The target was carboxymuconolactone decarboxylase from Brevundimonas.

Target sequence: MPDAERAGRGAAYMATLDPGLEGALRKGMAPIAPDFADMMVEFGYGEMMSRPGLDPKSRQMVTLGALAALGHPVDQLKGHINGALSVGVTPAEIVEALMQVALYAGFPAATNALRVAKRVFADRGVSPLPATGEL

Starting nanobody, numbered sequentially along the chain: EVQLVESGGGLVQPGGSLRLSCTTSTSISSIYRMGWYRQAPGKQRELVASILNDGSTNYADSMKGRFTISRDNARNTVFLEMNNLTTEDTAVYYCNAFGLSRRGYWTAYWGQGTQVTVSS

Co-folded model of the target and the binder:
Amino acid sequence: MPDAERAGRGAAYMATLDPGLEGALRKGMAPIAPDFADMMVEFGYGEMMSRPGLDPKSRQMVTLGALAALGHPVDQLKGHINGALSVGVTPAEIVEALMQVALYAGFPAATNALRVAKRVFADRGVSPLPATGEL
Amino acid sequence: EVQLVESGGGLVQPGGSLRLSCTTSTSISSIYRMGWYRQAPGKQRELVASILNDGSTNYADSMKGRFTISRDNARNTVFLEMNNLTTEDTAVYYCNAFGLSRRGYWTAYWGQGTQVTVSS
């Protein structure tokens, strides 16, 4: 019963970020660790990410910083940049968060993360820069 | 616990217009994001449009220019204006609300859906 509530919250939270996110996660884990996908949905999203102490925008900003600092989870960073946009983080705010990573994880990690964001912005048709003709 | 009631679906000819409405059964003071998703037969549910409590909007690329989302906070209602409809817009349209539950978690709520059919 407690797990069912966390699973429901987790699925709902993930759908807010990207409706296909849970399905992709479960498909990817099914041949190797299906119960790990359950843990990620239930605890990761249903218990941790859904906590009220930070709003969804702030949660995503913390997530982007952590993933960028790790460096190697590029697919997760890409997915969460998309999720951040869905909950109202602006492209400029995403760039600010990723630039800040350089102070703690070095310029290579920040630069690689910024390149991931550039691809997501291109795919979404958005820009972190001011409209032409303003400065 | 929170219920969403959609209305405004139906049968319309290509090129026509519809306005969908979705009303929440409880206060939306905690509602961070409301939106519309759709699911055509044999396809996955997809985002159509969403609106945040600050009024900022997000649209799927294929809907830009044809669909407009708006929100009436006093009536706890979100609207989707759909113009220049084509047969490819035929789907069940679902209202979605994302906000804090009584238990204090960020939670999503879904309506039962309203059918939109675009047919000659």

All structures, and all gains, losses and neutral effects described here, were computed rather than measured.

## Mutant 1: position 106

Substituting W to L at position 106, in CDR3 of the binder, reduced predicted binding. The tryptophan had rested against target Y13, S50, D55 and P56 and formed hydrogen bonds to the backbone of S50 and L54. Leucine, which is smaller and lacks the indole NH, gave no reliable model of the complex.

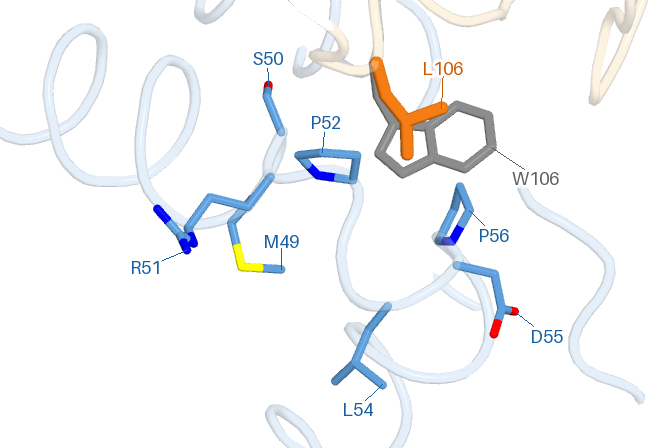
W to L at position 106, with the old side chain in gray, the new one in orange, and target residues including S50, L54, D55 and P56 in blue. In every panel, a dashed line is a polar contact in that particular model; the text follows the consensus of the predictions, so the two can differ.

## Mutant 2: positions 58 and 104

N to G at position 58 (CDR2), combined with G to Y at position 104 (CDR3), ranked lower. Binder N58 had only grazed target S86 and R124, as had binder G104 at target S50 and P52. These marginal contacts did not explain why the mutant could not be placed with confidence, although exchanging glycines may have altered loop flexibility.

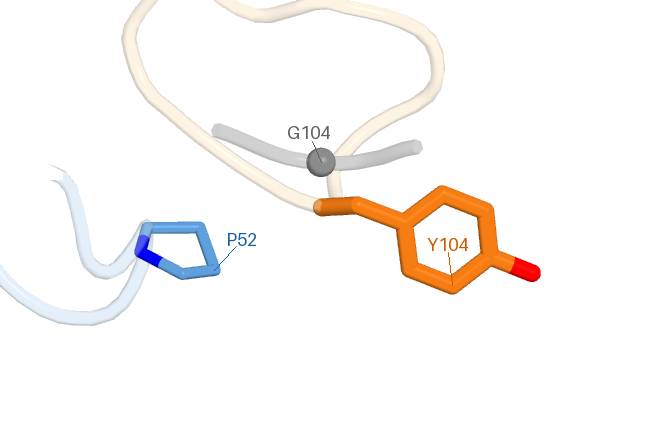
G to Y at position 104, beside target P52.

## Mutant 3: positions 52 and 105

With L to Q at position 52 (CDR2) and Y to M at position 105 (CDR3), computed binding went up, and this mutant became the parent sequence. Glutamine, like leucine, only brushed target V87 and G88. Methionine kept the tyrosine's packing against target R9, E47 and S50 but gave up its hydrogen bond to E47.

Elsewhere, binder Y32 moved its hydrogen bond from the target's V87 backbone to D55, binder R33 shifted from target T16 to V87, and framework Y37 gained a hydrogen bond to the target's T16 backbone. Neither substitution could be credited alone.

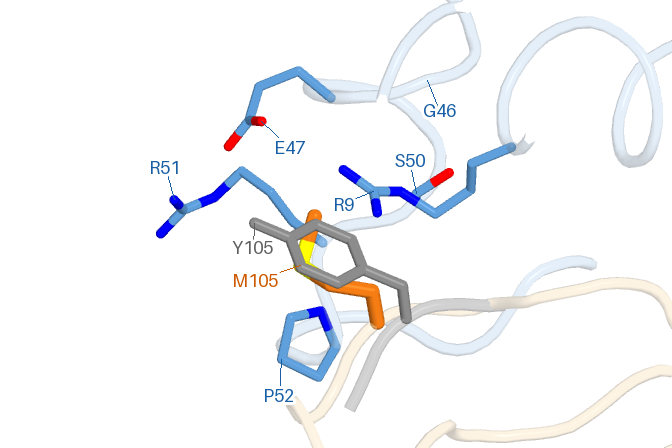
Y to M at position 105, near target R9, E47 and S50.

## Mutant 4: position 52

Q to M at position 52 was predicted to be damaging. Methionine engaged target V87 and G88 as little as glutamine had. Binder R33 and M105 gained contacts, but binder Y32 traded its hydrogen bond to target D55 for packing, and binder N58 lost its hold on the target's S86 backbone and G88. The losses may have outweighed the gains.

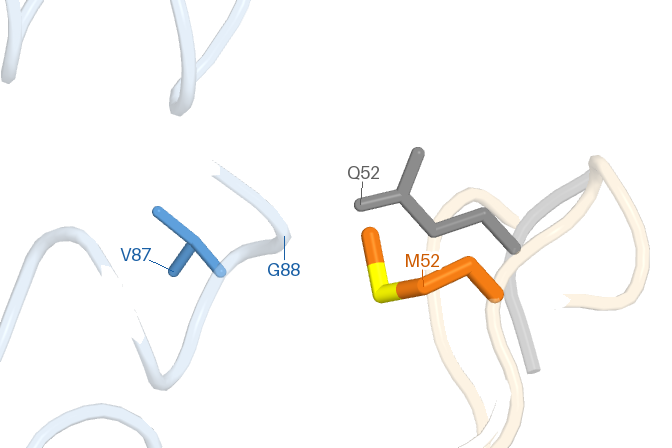
Q to M at position 52, with target V87 and G88.

## Mutant 5: positions 58 and 106

Pairing N to S at position 58 with W to F at position 106 greatly reduced predicted binding. In the parent sequence, N58 hydrogen-bonded to the target backbone at L85 and S86, and W106 did so at S50, R51 and L54. No dependable binding mode emerged for the mutant. Phenylalanine retained an aromatic ring, but had neither the breadth of indole nor its hydrogen-bond donor.

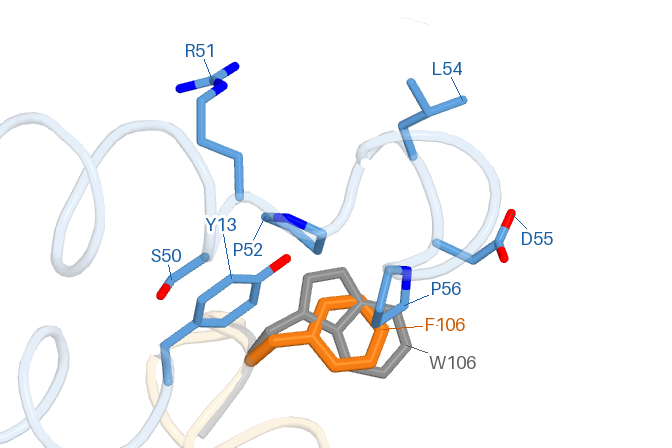
W to F at position 106, among target Y13, S50, L54, D55 and P56.

## Mutant 6: position 106

When W to L at position 106 was repeated on the parent sequence carrying Q52 and M105, computed binding went down sharply. The nanobody's placement was again uncertain. Leucine probably could not reproduce the way tryptophan both covered target S50, D55 and P56 and bonded to the adjacent backbone.

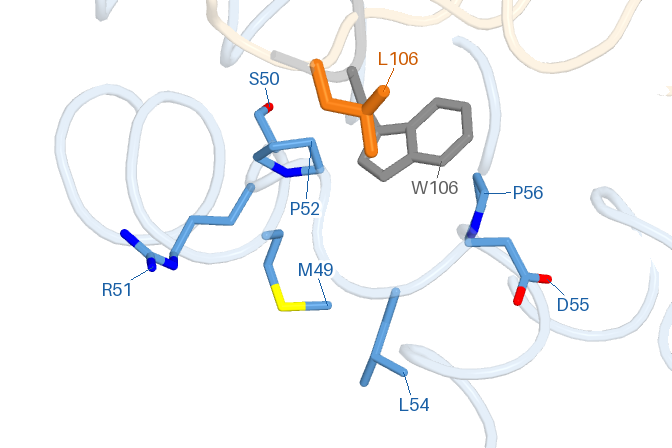
W to L at position 106, alongside target S50, R51, L54, D55 and P56.

## Mutant 7: position 100

The mutant with L to Y at position 100, in CDR3, ranked far lower. Leucine had made a nonpolar contact with P52 in a target loop. The longer, rigid tyrosine may have fitted poorly there, but no trustworthy complex was available to confirm this.

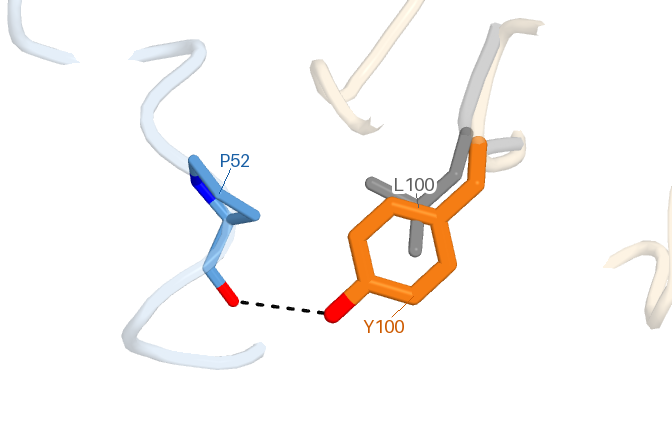
L to Y at position 100, next to target P52.

## Mutant 8: position 105

M to F at position 105 was predicted to be severely damaging. Methionine had lain against R9, E47 and S50 on the target's helices, whereas phenylalanine left the binding mode unresolved. Ring size alone was an unlikely cause, since tyrosine had occupied this site earlier. The charged surroundings may accept a flexible chain or a hydroxyl-bearing ring more readily than a wholly nonpolar ring.

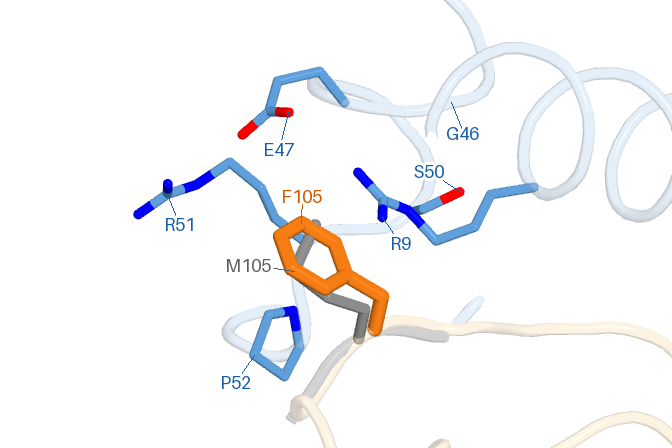
M to F at position 105, with target R9, E47 and S50.

## Mutant 9: position 58

On its own, N to S at position 58 reduced predicted binding. Asparagine had reached the target backbone at L85 and S86 and leaned on G88, while serine, presumably too short, made no lasting contact. Binder Y32 also lost its hydrogen bond to target D55. The decline was smaller than in mutant 5, suggesting that phenylalanine at position 106 had added its own penalty.

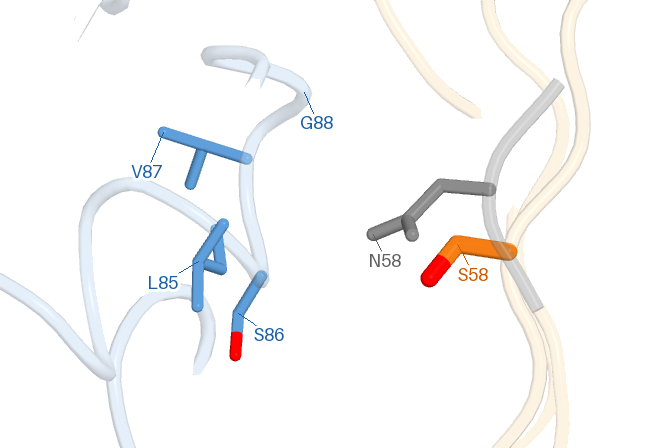
N to S at position 58, near target L85, S86, V87 and G88.

## Mutant 10: position 98

F to L at position 98, in CDR3, was predicted to be advantageous and was carried into the parent sequence. Both side chains sat against target Y13 and P56, so this contact did not need an aromatic ring. Binder Y32 switched from hydrogen bonding with target D55 to packing against it. The smaller leucine may have fitted more easily, although the contacts did not explain the gain.

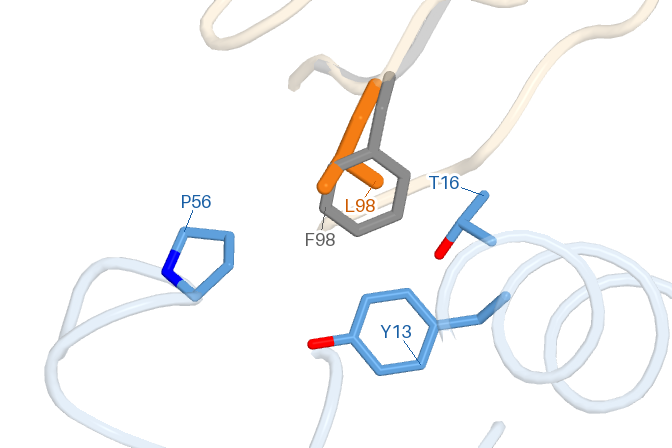
F to L at position 98, with target Y13, T16 and P56.

## Mutant 11: positions 32 and 58

After Y to R at position 32 (CDR1) and N to I at position 58, computed binding went down steeply. Binder Y32 had covered target D55 and P56, and binder N58 had hydrogen-bonded to the target's L85 backbone. The substitutions removed an aromatic face and a polar amide, and no credible complex resulted. Either could have been responsible.

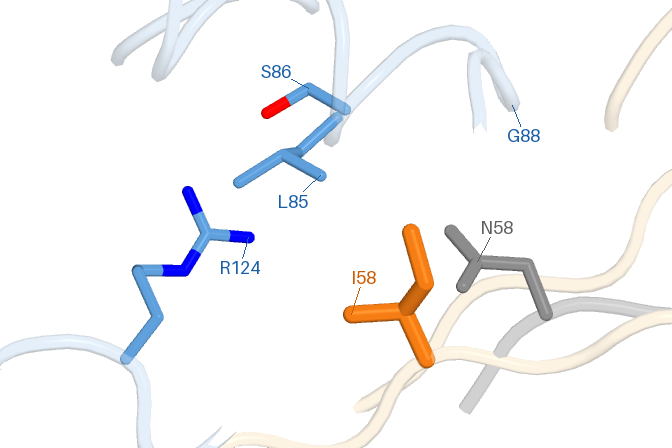
N to I at position 58, near target L85, S86, G88 and R124.

## Mutant 12: positions 33 and 98

R to P at position 33 (CDR1), together with L to W at position 98, ranked much lower. Binder R33 had contacted target V87, and binder L98 had met target Y13 and P56, but the mutant could not be positioned reliably. Proline may have distorted the backbone, or tryptophan may have crowded its site; the two effects were not separated.

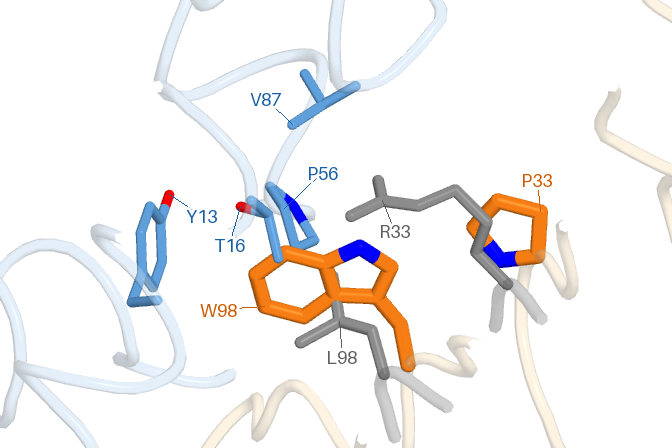
L to W at position 98 and R to P at position 33, with target Y13, T16, P56 and V87.

## Mutant 13: positions 32 and 103

Y to F at position 32 and R to K at position 103 (CDR3) left predicted binding essentially unchanged, and the parent sequence was retained. Phenylalanine kept the packing against target D55 and P56 and added K57, while lysine preserved the salt bridge to target E5. An aromatic ring and a positive charge, respectively, appeared sufficient.

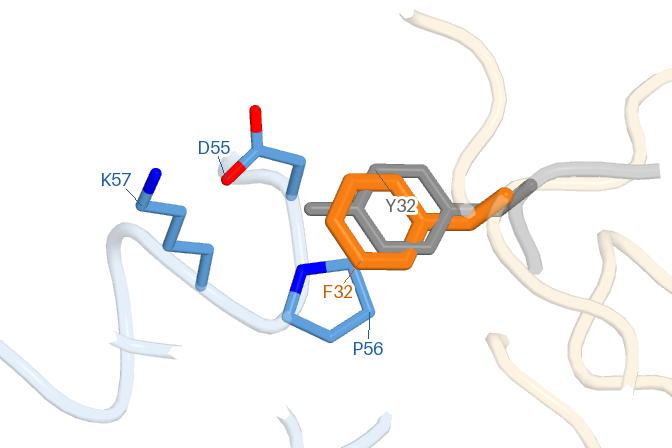
Y to F at position 32, beside target D55, P56 and K57.

## Mutant 14: position 108

With A to F at position 108, in CDR3, computed binding went down. Alanine had touched only target A12, whereas phenylalanine also reached Y13, T16 and V87. The ring seemed to displace its neighbours: despite new hydrogen bonds elsewhere, binder Y37 lost its bond to target T16 and its packing against P19, and binder L98 came away from target Y13.

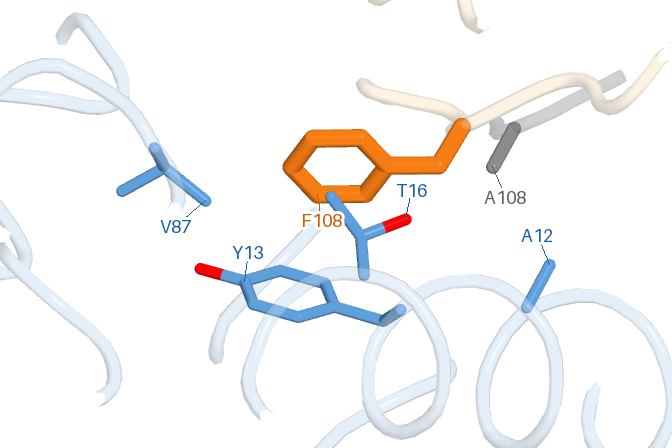
A to F at position 108, among target A12, Y13, T16 and V87.

## Mutant 15: position 52

Q to M at position 52, now made on the parent sequence containing L98, improved predicted binding and was kept. Methionine settled against target V87 and G88, which glutamine had only skimmed. Binder Y32 gained packing against target V87 and a hydrogen bond to its backbone, and binder R33 returned from V87 to target T16. Binder N58 lost contact with target G88, and binder W106 lost its bond to the target's R51 backbone.

This sequence differed from mutant 4 only at position 98, so the benefit of methionine appeared to depend on leucine there, perhaps through a small change in how the nanobody sat.

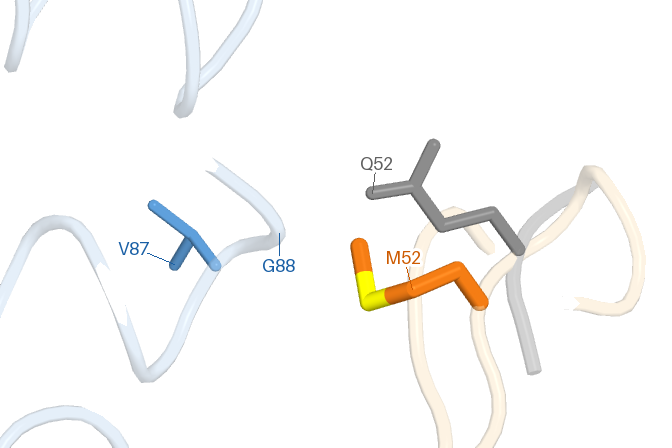
Q to M at position 52, beside target V87 and G88.

## Resulting design and target preferences

Mutant 15 was the best design. It carried M52, L98 and M105 and ranked far higher than the starting nanobody, with an interface predicted at moderate confidence.

Final sequence: EVQLVESGGGLVQPGGSLRLSCTTSTSISSIYRMGWYRQAPGKQRELVASIMNDGSTNYADSMKGRFTISRDNARNTVFLEMNNLTTEDTAVYYCNALGLSRRGMWTAYWGQGTQVTVSS

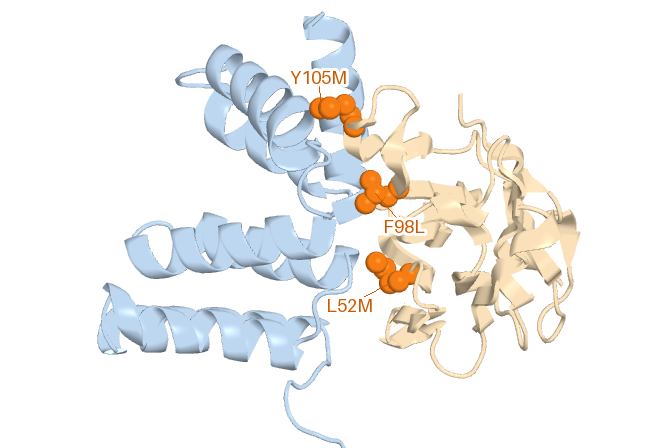
The whole final complex, with the target in pale blue, the binder in pale orange and side chains that differ from the start as orange spheres.

The predictions favored an interface built around binder W106, which combined packing against target S50, D55 and P56 with hydrogen bonds to the target backbone. Around it, they favored leucine at position 98 for target Y13 and P56, leucine at 100 for target P52, flexible methionine at 105 along target R9 and E47, and a small residue at 108 opposite target A12. Either arginine or lysine at 103 paired with target E5.

Outside CDR3, the preferred residues were an aromatic at 32 for target D55 and P56, asparagine at 58 and, once L98 was present, methionine at 52 for target V87 and G88. Framework Y37, R45 and W110 together covered target A12, A15, T16 and P19, but were never varied.

The predictions argued against replacing W106 with leucine or phenylalanine, shortening N58, or introducing tyrosine at 100 or phenylalanine at 105 or 108. Apart from the tryptophan at 106, they generally favored modestly sized side chains over added aromatic bulk at the CDR3 packing positions.